# Side-chain choices in a minibinder against a DUF4298 protein

Target, a DUF4298 domain-containing protein from Peptoniphilaceae (possibly one domain of it): MDYNYLNELNEIYEDHEKLMENLKKALEEFVDHQDKYKRLVTYYYSEDFTKDMDASNRGEIGDDINQAVLSEDAIYDLMGENYYTGLALLETANDLIQDK

Starting minibinder, 87 residues: PPFFPSFATMESLVYAAQGIVLALEGDPTEDEYTEMIDALEDLYDLAQADYDAVDPDNEEGVAVLEYLMDIIQDLIENLEAAQAELQ

Folding the sequences together gives this model.
Amino acid sequence: MDYNYLNELNEIYEDHEKLMENLKKALEEFVDHQDKYKRLVTYYYSEDFTKDMDASNRGEIGDDINQAVLSEDAIYDLMGENYYTGLALLETANDLIQDK
Amino acid sequence: PPFFPSFATMESLVYAAQGIVLALEGDPTEDEYTEMIDALEDLYDLAQADYDAVDPDNEEGVAVLEYLMDIIQDLIENLEAAQAELQ
């Protein structure tokens, strides 16, 4: 009997273990970052965001300062990405429970 | 804006999703199933409050919230079924 298929099964097993380990670590970091993410969203809806965006448009902020968040869409697009990532997690959870 | 879960709903969603994905890796106890179901019921209540507040002319927001509420309910039902098999 040819047992080469066991090498393939072991590779699948090891790859799946690594994927699960990476997912758990990334998920922990994602959840831990939600408080800082909340500060970013709060800033987006604040008067300071509008004032800082105007200052950036007038060239008043030094070039040594990272101003990437001072655009109309950067934080807003991230908010959408954050939601759809959370939704994907719920859908994955639903798939996992159905395999039990 | 093209979508409408509130900040409170989003925060609850992320915590609930993490708890469930991690618990399902192992063999959850009956109490762990109850904790997951309770977290999802809390999330459903927040999503429903968002749905009650959403501008009906925001068709994308309405659809997002209806889909979210459907997914939460499906998950609750599946978790309740799995919990019942422990009996």
């Amino acid at each position: 009997m040819d047992y080469n298929y066991l090498n393939e099964l072991n590779e699948i097993y090891e790859d799946h273990e690594k994927l699960m380990e990476n997912l758990k670590k990334a998920l922990e970091e994602f959840v831990d970052h939600q408080d800082k993410y909340k500060r970013l969203v709060t800033y987006y809806y604040s008067e300071d965001f509008t004032k800082d965006m105007d200052a950036s448009n007038r060239g008043e902020i030094g070039d040594d300062i990272n101003q990437a968040v001072l655009s109309e869409d950067a934080i807003y697009d991230l908010m959408g990405e954050n939601y759809y990532t959370g939704l994907a997690l719920l859908e994955t959870a639903n798939d996992l429970i159905q395999d039990k | 804006p093209p979508f409408f879960p509130s900040f409170a709903t989003m925060e609850s969603l992320v915590y609930a999703a993490q708890g469930i994905v991690l618990a399902l890796e192992g063999d959850p106890t009956e109490d762990e199933y109850t904790e997951m179901i309770d977290a999802l019921e809390d999330l459903y209540d927040l999503a429903q409050a968002d749905y009650d507040a959403v501008d009906p002319d925001n068709e994308e927001g309405v659809a997002v919230l209806e889909y979210l509420m459907d997914i939460i309910q499906d998950l609750i039902e599946n978790l309740e079924a799995a919990q019942a098999e422990l009996q």

The site was a largely helical surface with a hydrophobic middle and polar edges. Binder helix 1 lay across target F30, V31, L89 and L90, while helix 3 followed the target from L87 to I97. The binder's N-terminal loop reached target Y76 and Y83, and binder E11 and E25 formed salt bridges with target K38 and K24, respectively.

All structures and binding outcomes here are predictions, with no affinity measurements behind them. Each round was compared with the parent, meaning the best design up to that point.

## Round 1: F4L

F4L, in the N-terminal loop, was expected to enhance affinity and became the parent. The phenylalanine had made no steady target contact, whereas leucine settled against target Y76, M79, G80 and Y83. Binder P2 also gained a backbone hydrogen bond to target Y76. The smaller, branched side chain probably fitted a hydrophobic hollow that the flat ring could not use.

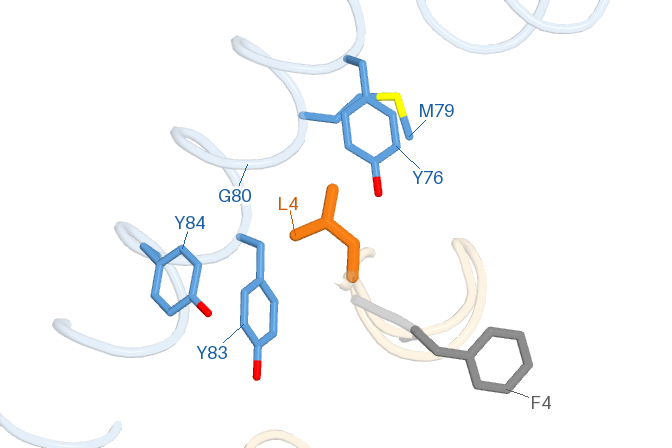
F4L, with the old side chain gray, the new one orange, and target Y76, M79, G80, Y83 and Y84 blue. Throughout, dashed lines are the polar contacts of just the one model drawn; the discussion ignores those that don't recur across predictions.

## Round 2: L40F

L40F in helix 2 was expected to give a weaker binder and was dropped. Phenylalanine pressed against target L90, which leucine had only grazed, but binder V21 and L75 lost target A93, and binder L24 lost target L96. The extra bulk may have wedged the neighboring surfaces apart.

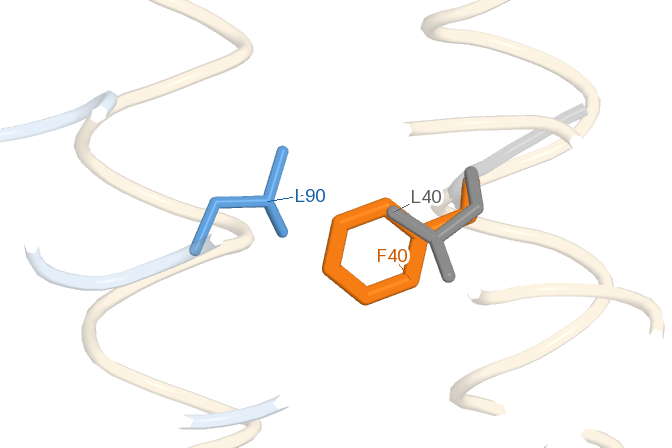
L40F beside target L90.

## Round 3: F7Y

With F7Y in helix 1, predicted affinity hardly moved, so the parent stayed. Either ring rested on target K38 and V41, and the added hydroxyl found no new partner, although binder E11 lost its packing against K38.

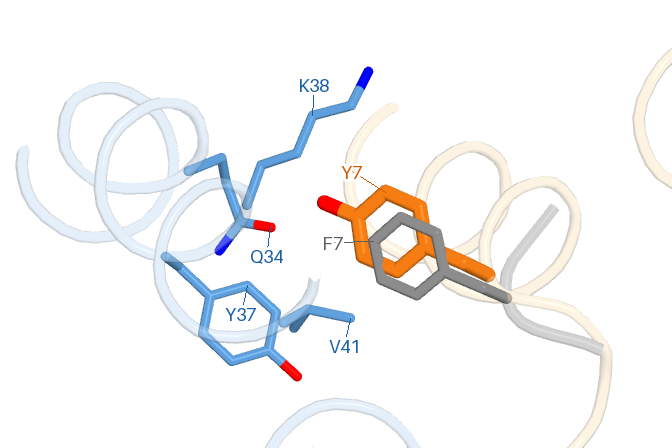
F7Y with target Q34, Y37, K38 and V41.

## Round 4: F3V

The loop mutation F3V was expected to reduce affinity and was not kept. Phenylalanine had brushed target Y76 and Y84, while valine brushed only Y76. Such marginal contacts did little to explain the result.

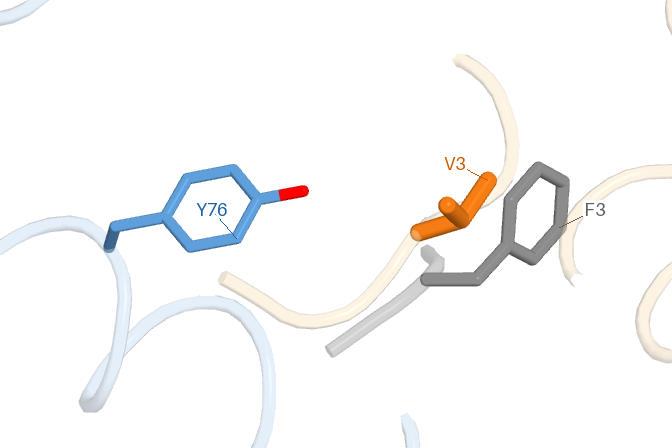
F3V near target Y76.

## Round 5: M10D

The M10D variant was expected to be a far weaker binder and was discarded. Methionine in helix 1 had leaned on target Y83, but aspartate made no steady contact. Binder F7 also lost target K38 and V41, and binder E11 ended up near the like-charged target D35. A short, charged side chain is costly to shield from water, which may have unsettled this end of the helix.

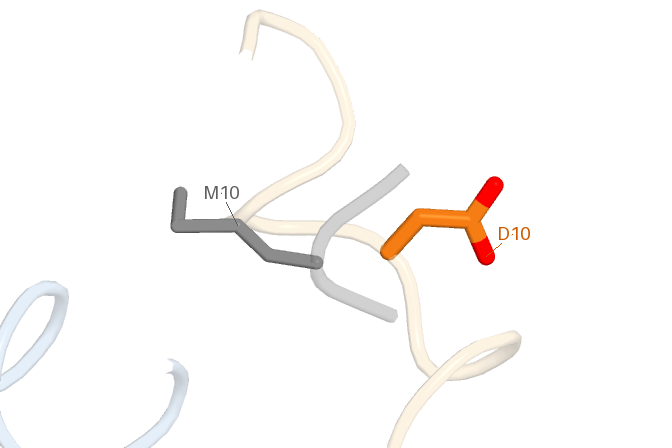
M10D with the parent overlaid on the new pose, and no target residue near enough to be drawn.

## Round 6: L24Y

L24Y, near the end of helix 1, was expected to reduce affinity, so leucine stayed. It had nestled among target A93, L96, I97 and K100, with a backbone hydrogen bond to K100. Tyrosine kept only the packing on I97 and K100, suggesting that the ring was too large to sit as deeply.

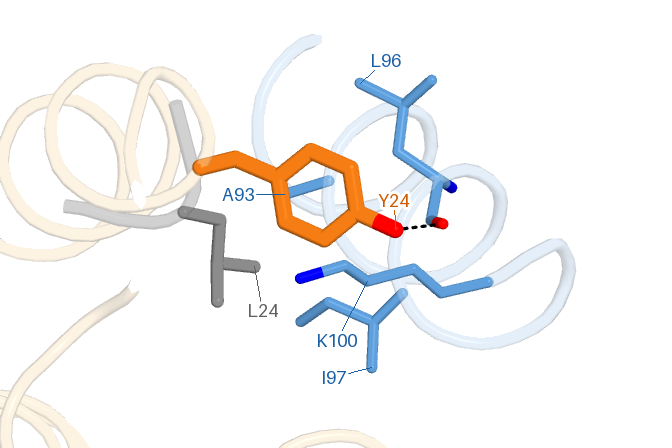
L24Y with target A93, L96, I97 and K100.

## Round 7: F3L

F3L was expected to reduce affinity sharply and was rejected. Like valine, leucine lost the faint contact with target Y84 and only skimmed Y76. Elsewhere, binder L4 came away from target Y76 and binder L13 from target L87. The phenylalanine may have helped position the loop, though its own contacts could not explain so large an effect.

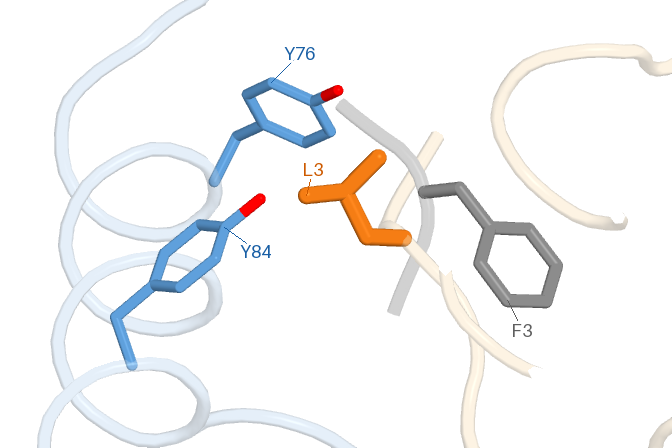
F3L near target Y76 and Y84, with the parent overlaid on the new pose.

## Round 8: P5I + V14L + L75S

Together, P5I + V14L + L75S were expected to make a weaker binder, and none was kept. Loop position 5 still touched target Y83, and position 14 in helix 1 still touched F30 and Q34. In helix 3, serine traded leucine's packing on target L90, A93 and N94 for a hydrogen bond to N94.

The loop also gained backbone hydrogen bonds to target Y45, while binder L4 lost target Y76, M79 and G80. Lost hydrophobic packing was a plausible cause, but no single mutation could be blamed.

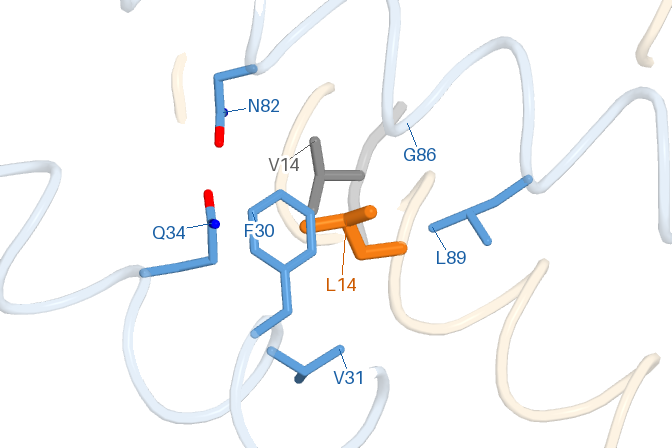
V14L among target F30, V31, Q34, N82, G86 and L89.

## Round 9: V21I

V21I in helix 1 left expected affinity about level and was not adopted. Isoleucine kept target L89 and A93 and reached L96, but binder L24 lost A93. The added carbon seemed mainly to redistribute the packing.

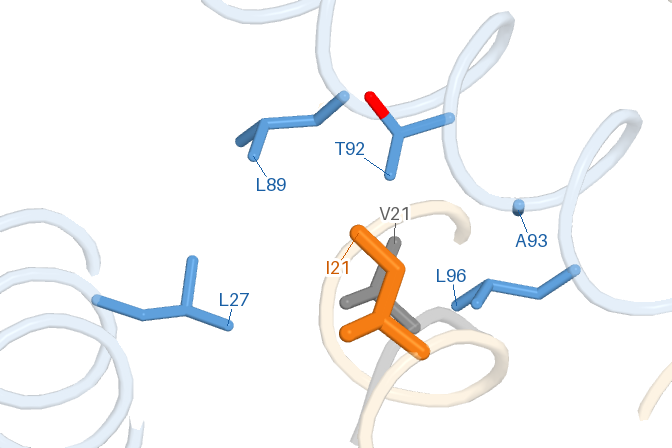
V21I with target L27, L89, T92, A93 and L96.

## Round 10: P1H + L24I + D57E

The P1H + L24I + D57E variant was expected to bind much like the parent, which stayed. The N-terminal histidine kept target Y76 and added a hydrogen bond to D73. Isoleucine reproduced leucine's contacts, including the backbone hydrogen bond to target K100, as might be expected of a similarly sized aliphatic residue. Neither acid at loop position 57 engaged the target steadily.

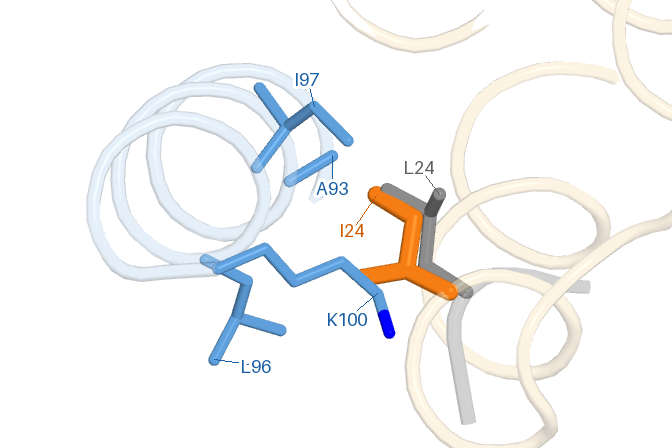
L24I against target A93, L96, I97 and K100.

## Round 11: F3Q

A weaker binder was expected from F3Q, and it was set aside. Glutamine grazed target Y76 but not Y84, and binder V14 lost target Q34. Polar and aliphatic replacements had both fared worse, hinting that the aromatic shape mattered, perhaps by organizing the loop.

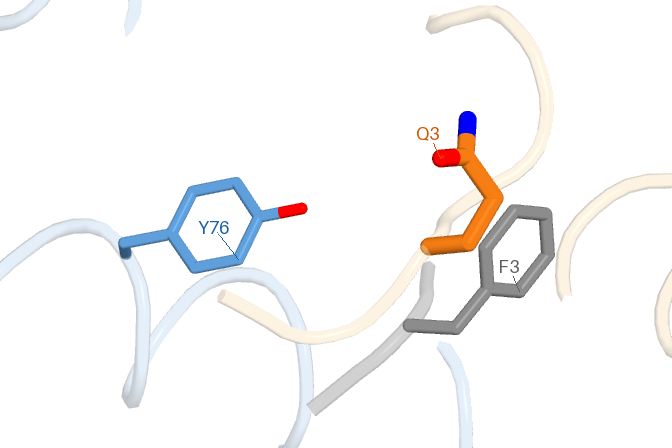
F3Q beside target Y76.

## Round 12: V64I

V64I in helix 3 made no appreciable difference to predicted affinity, so valine remained. Both residues only skirted target Y83 and Y84, and the slightly longer side chain apparently did not close the gap.

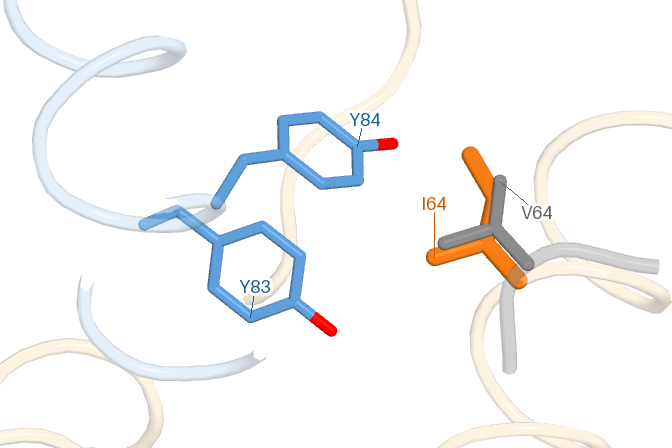
V64I near target Y83 and Y84.

## Round 13: N78E

N78E, also in helix 3, was expected to leave affinity roughly unchanged and was not carried forward. Glutamate still lay against target I97 but lost asparagine's hydrogen bond to N94, and binder L24 lost its hold on target K100. These edge interactions appeared dispensable, possibly because water competes for exposed polar groups.

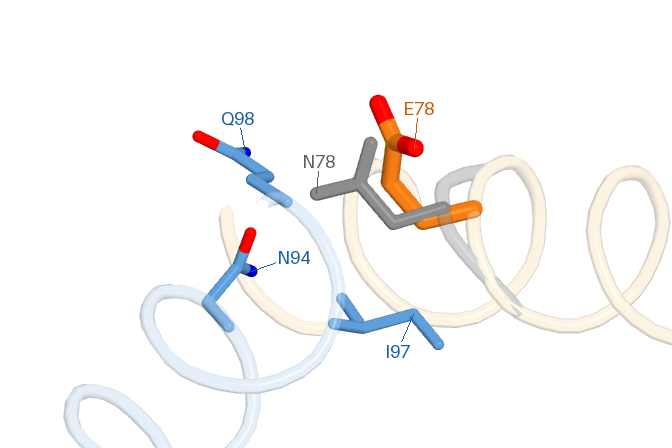
N78E with target N94, I97 and Q98.

## Round 14: Q18V

Q18V, in the middle of helix 1, was expected to give a stronger binder and became the parent. Glutamine had touched target V31, while valine engaged both L27 and V31. A compact nonpolar side chain probably suited this greasy patch better than an amide, which needs hydrogen-bond partners when buried.

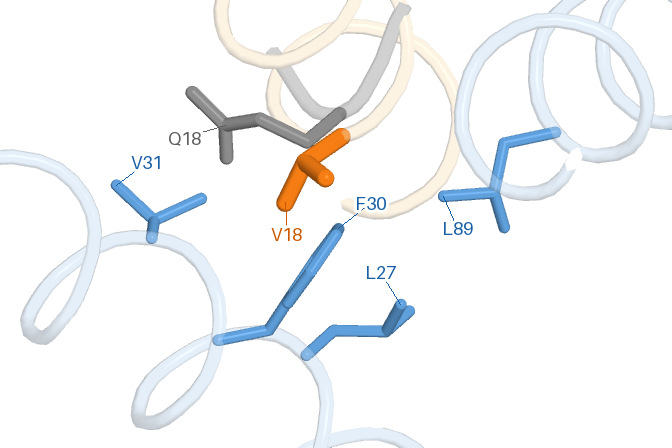
Q18V among target L27, F30, V31 and L89.

## Round 15: L4Q + L68Q + D74A

L4Q + L68Q + D74A was expected to reduce affinity, leaving the Q18V parent in place. Binder Q4 kept target Y76, M79 and G80 and hydrogen-bonded to the Y76 backbone, but lost Y83. In helix 3, Q68 turned glancing contacts into packing on target Y83 and L87 and a hydrogen bond to Y83. Position 74 stayed at the fringe of target N94.

The new hydrogen bonds may not have repaid the cost of placing amides in hydrophobic surroundings, although the mutations were not tested separately.

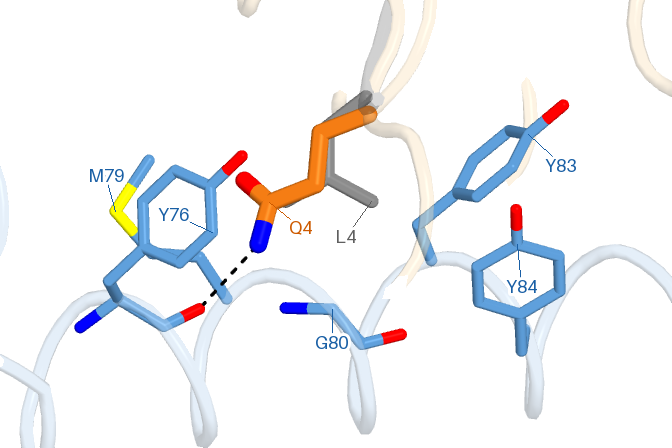
L4Q with target Y76, M79, G80, Y83 and Y84.

## Round 16: F7L

On its own, F7L was expected to be about neutral for affinity, and the parent stayed. Phenylalanine had covered target Y37, K38 and V41, whereas leucine sat on V41 and Y45. Binder E11 picked up packing on target K38, and binder V18 on F30, so gains and losses seemed to balance.

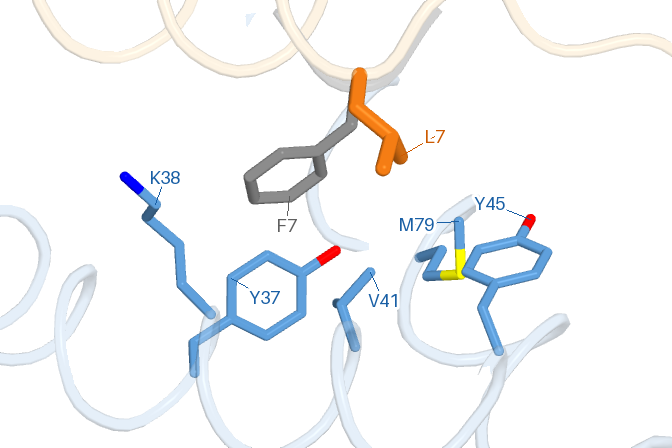
F7L with target Y37, K38, V41, Y45 and M79.

## Round 17: L22F + L24V + L75V

Expected affinity held about steady with L22F + L24V + L75V, and the set was not kept. In helix 1, F22 added target E28 to leucine's contacts with K24 and L27. Binder V24 retained only target L96 and the backbone hydrogen bond to K100, while V75 kept L90 and N94 but lost A93. The larger ring may have offset the smaller valines.

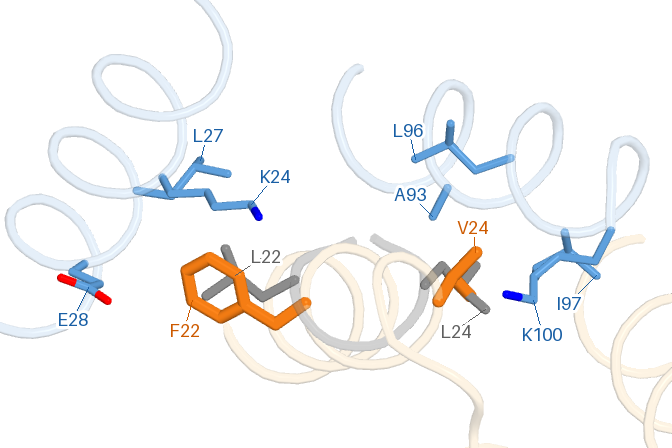
L24V and L22F with target K24, L27, E28, A93, L96, I97 and K100.

## Round 18: F7L + M10Q + E25M

The helix 1 combination F7L + M10Q + E25M was expected to enhance affinity and became the parent. Binder L7 again met target V41 and Y45. Q10 gave up methionine's packing on target Y83, only brushing it and M79. Binder E25 had scarcely reached target K24 in the parent, but methionine spread across M20, L23 and K24.

Since F7L alone had been neutral, this added hydrophobic coverage was a plausible source of the gain, though E25M was never isolated.

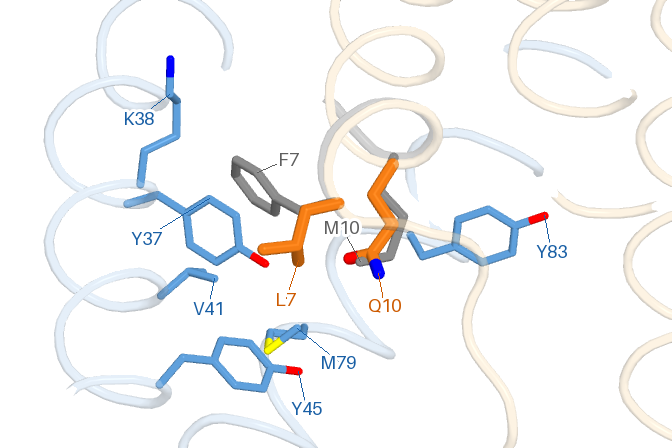
F7L and M10Q with target Y37, K38, V41, Y45, M79 and Y83.

## The best design and what the target favors

The best design carried F4L + F7L + M10Q + Q18V + E25M. It had a confidently modelled interface and was expected to be a far stronger binder than the start.

Its sequence: PPFLPSLATQESLVYAAVGIVLALMGDPTEDEYTEMIDALEDLYDLAQADYDAVDPDNEEGVAVLEYLMDIIQDLIENLEAAQAELQ

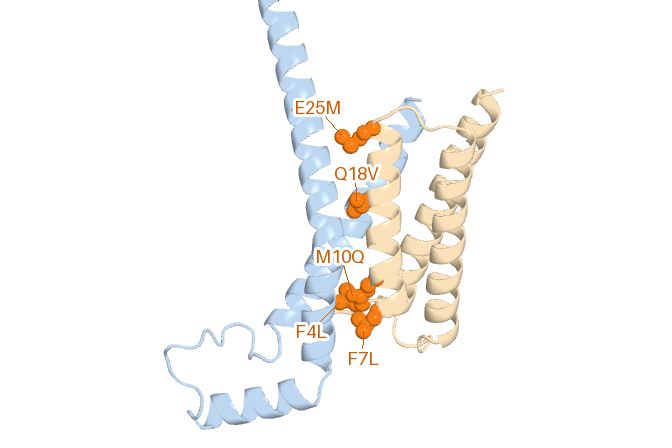
The whole final complex, with the target pale blue, the binder pale orange and side chains that differ from the start as orange spheres.

The predictions favored a long, mostly aliphatic binding face. It ran from binder L4, against target Y76, M79, G80 and Y83, through L13, V14, A17, V18 and V21 on the patch around target L27, F30, L89 and L90. Binder L24 covered target A93, L96 and I97, and M25, as part of a combination, extended the face to target M20 and L23. Helix 3 supported it with Y67, I71, L75 and L79, while binder E11 supplied a salt bridge to target K38.

The clearest predicted preferences were for leucine at binder position 4, valine over glutamine at 18, and phenylalanine at 3 despite its slight contact. Position 7 accepted aromatics or leucine, 21 and 64 took valine or isoleucine, and 78 took asparagine or glutamate. Within combinations, position 24 tolerated isoleucine or valine, and 10 tolerated neutral glutamine.

The predictions argued against aspartate at 10, bulky rings at 24 and 40, and combinations that exchanged interface leucines for polar residues. Overall they favored nonpolar side chains sized to fit without displacing their neighbors.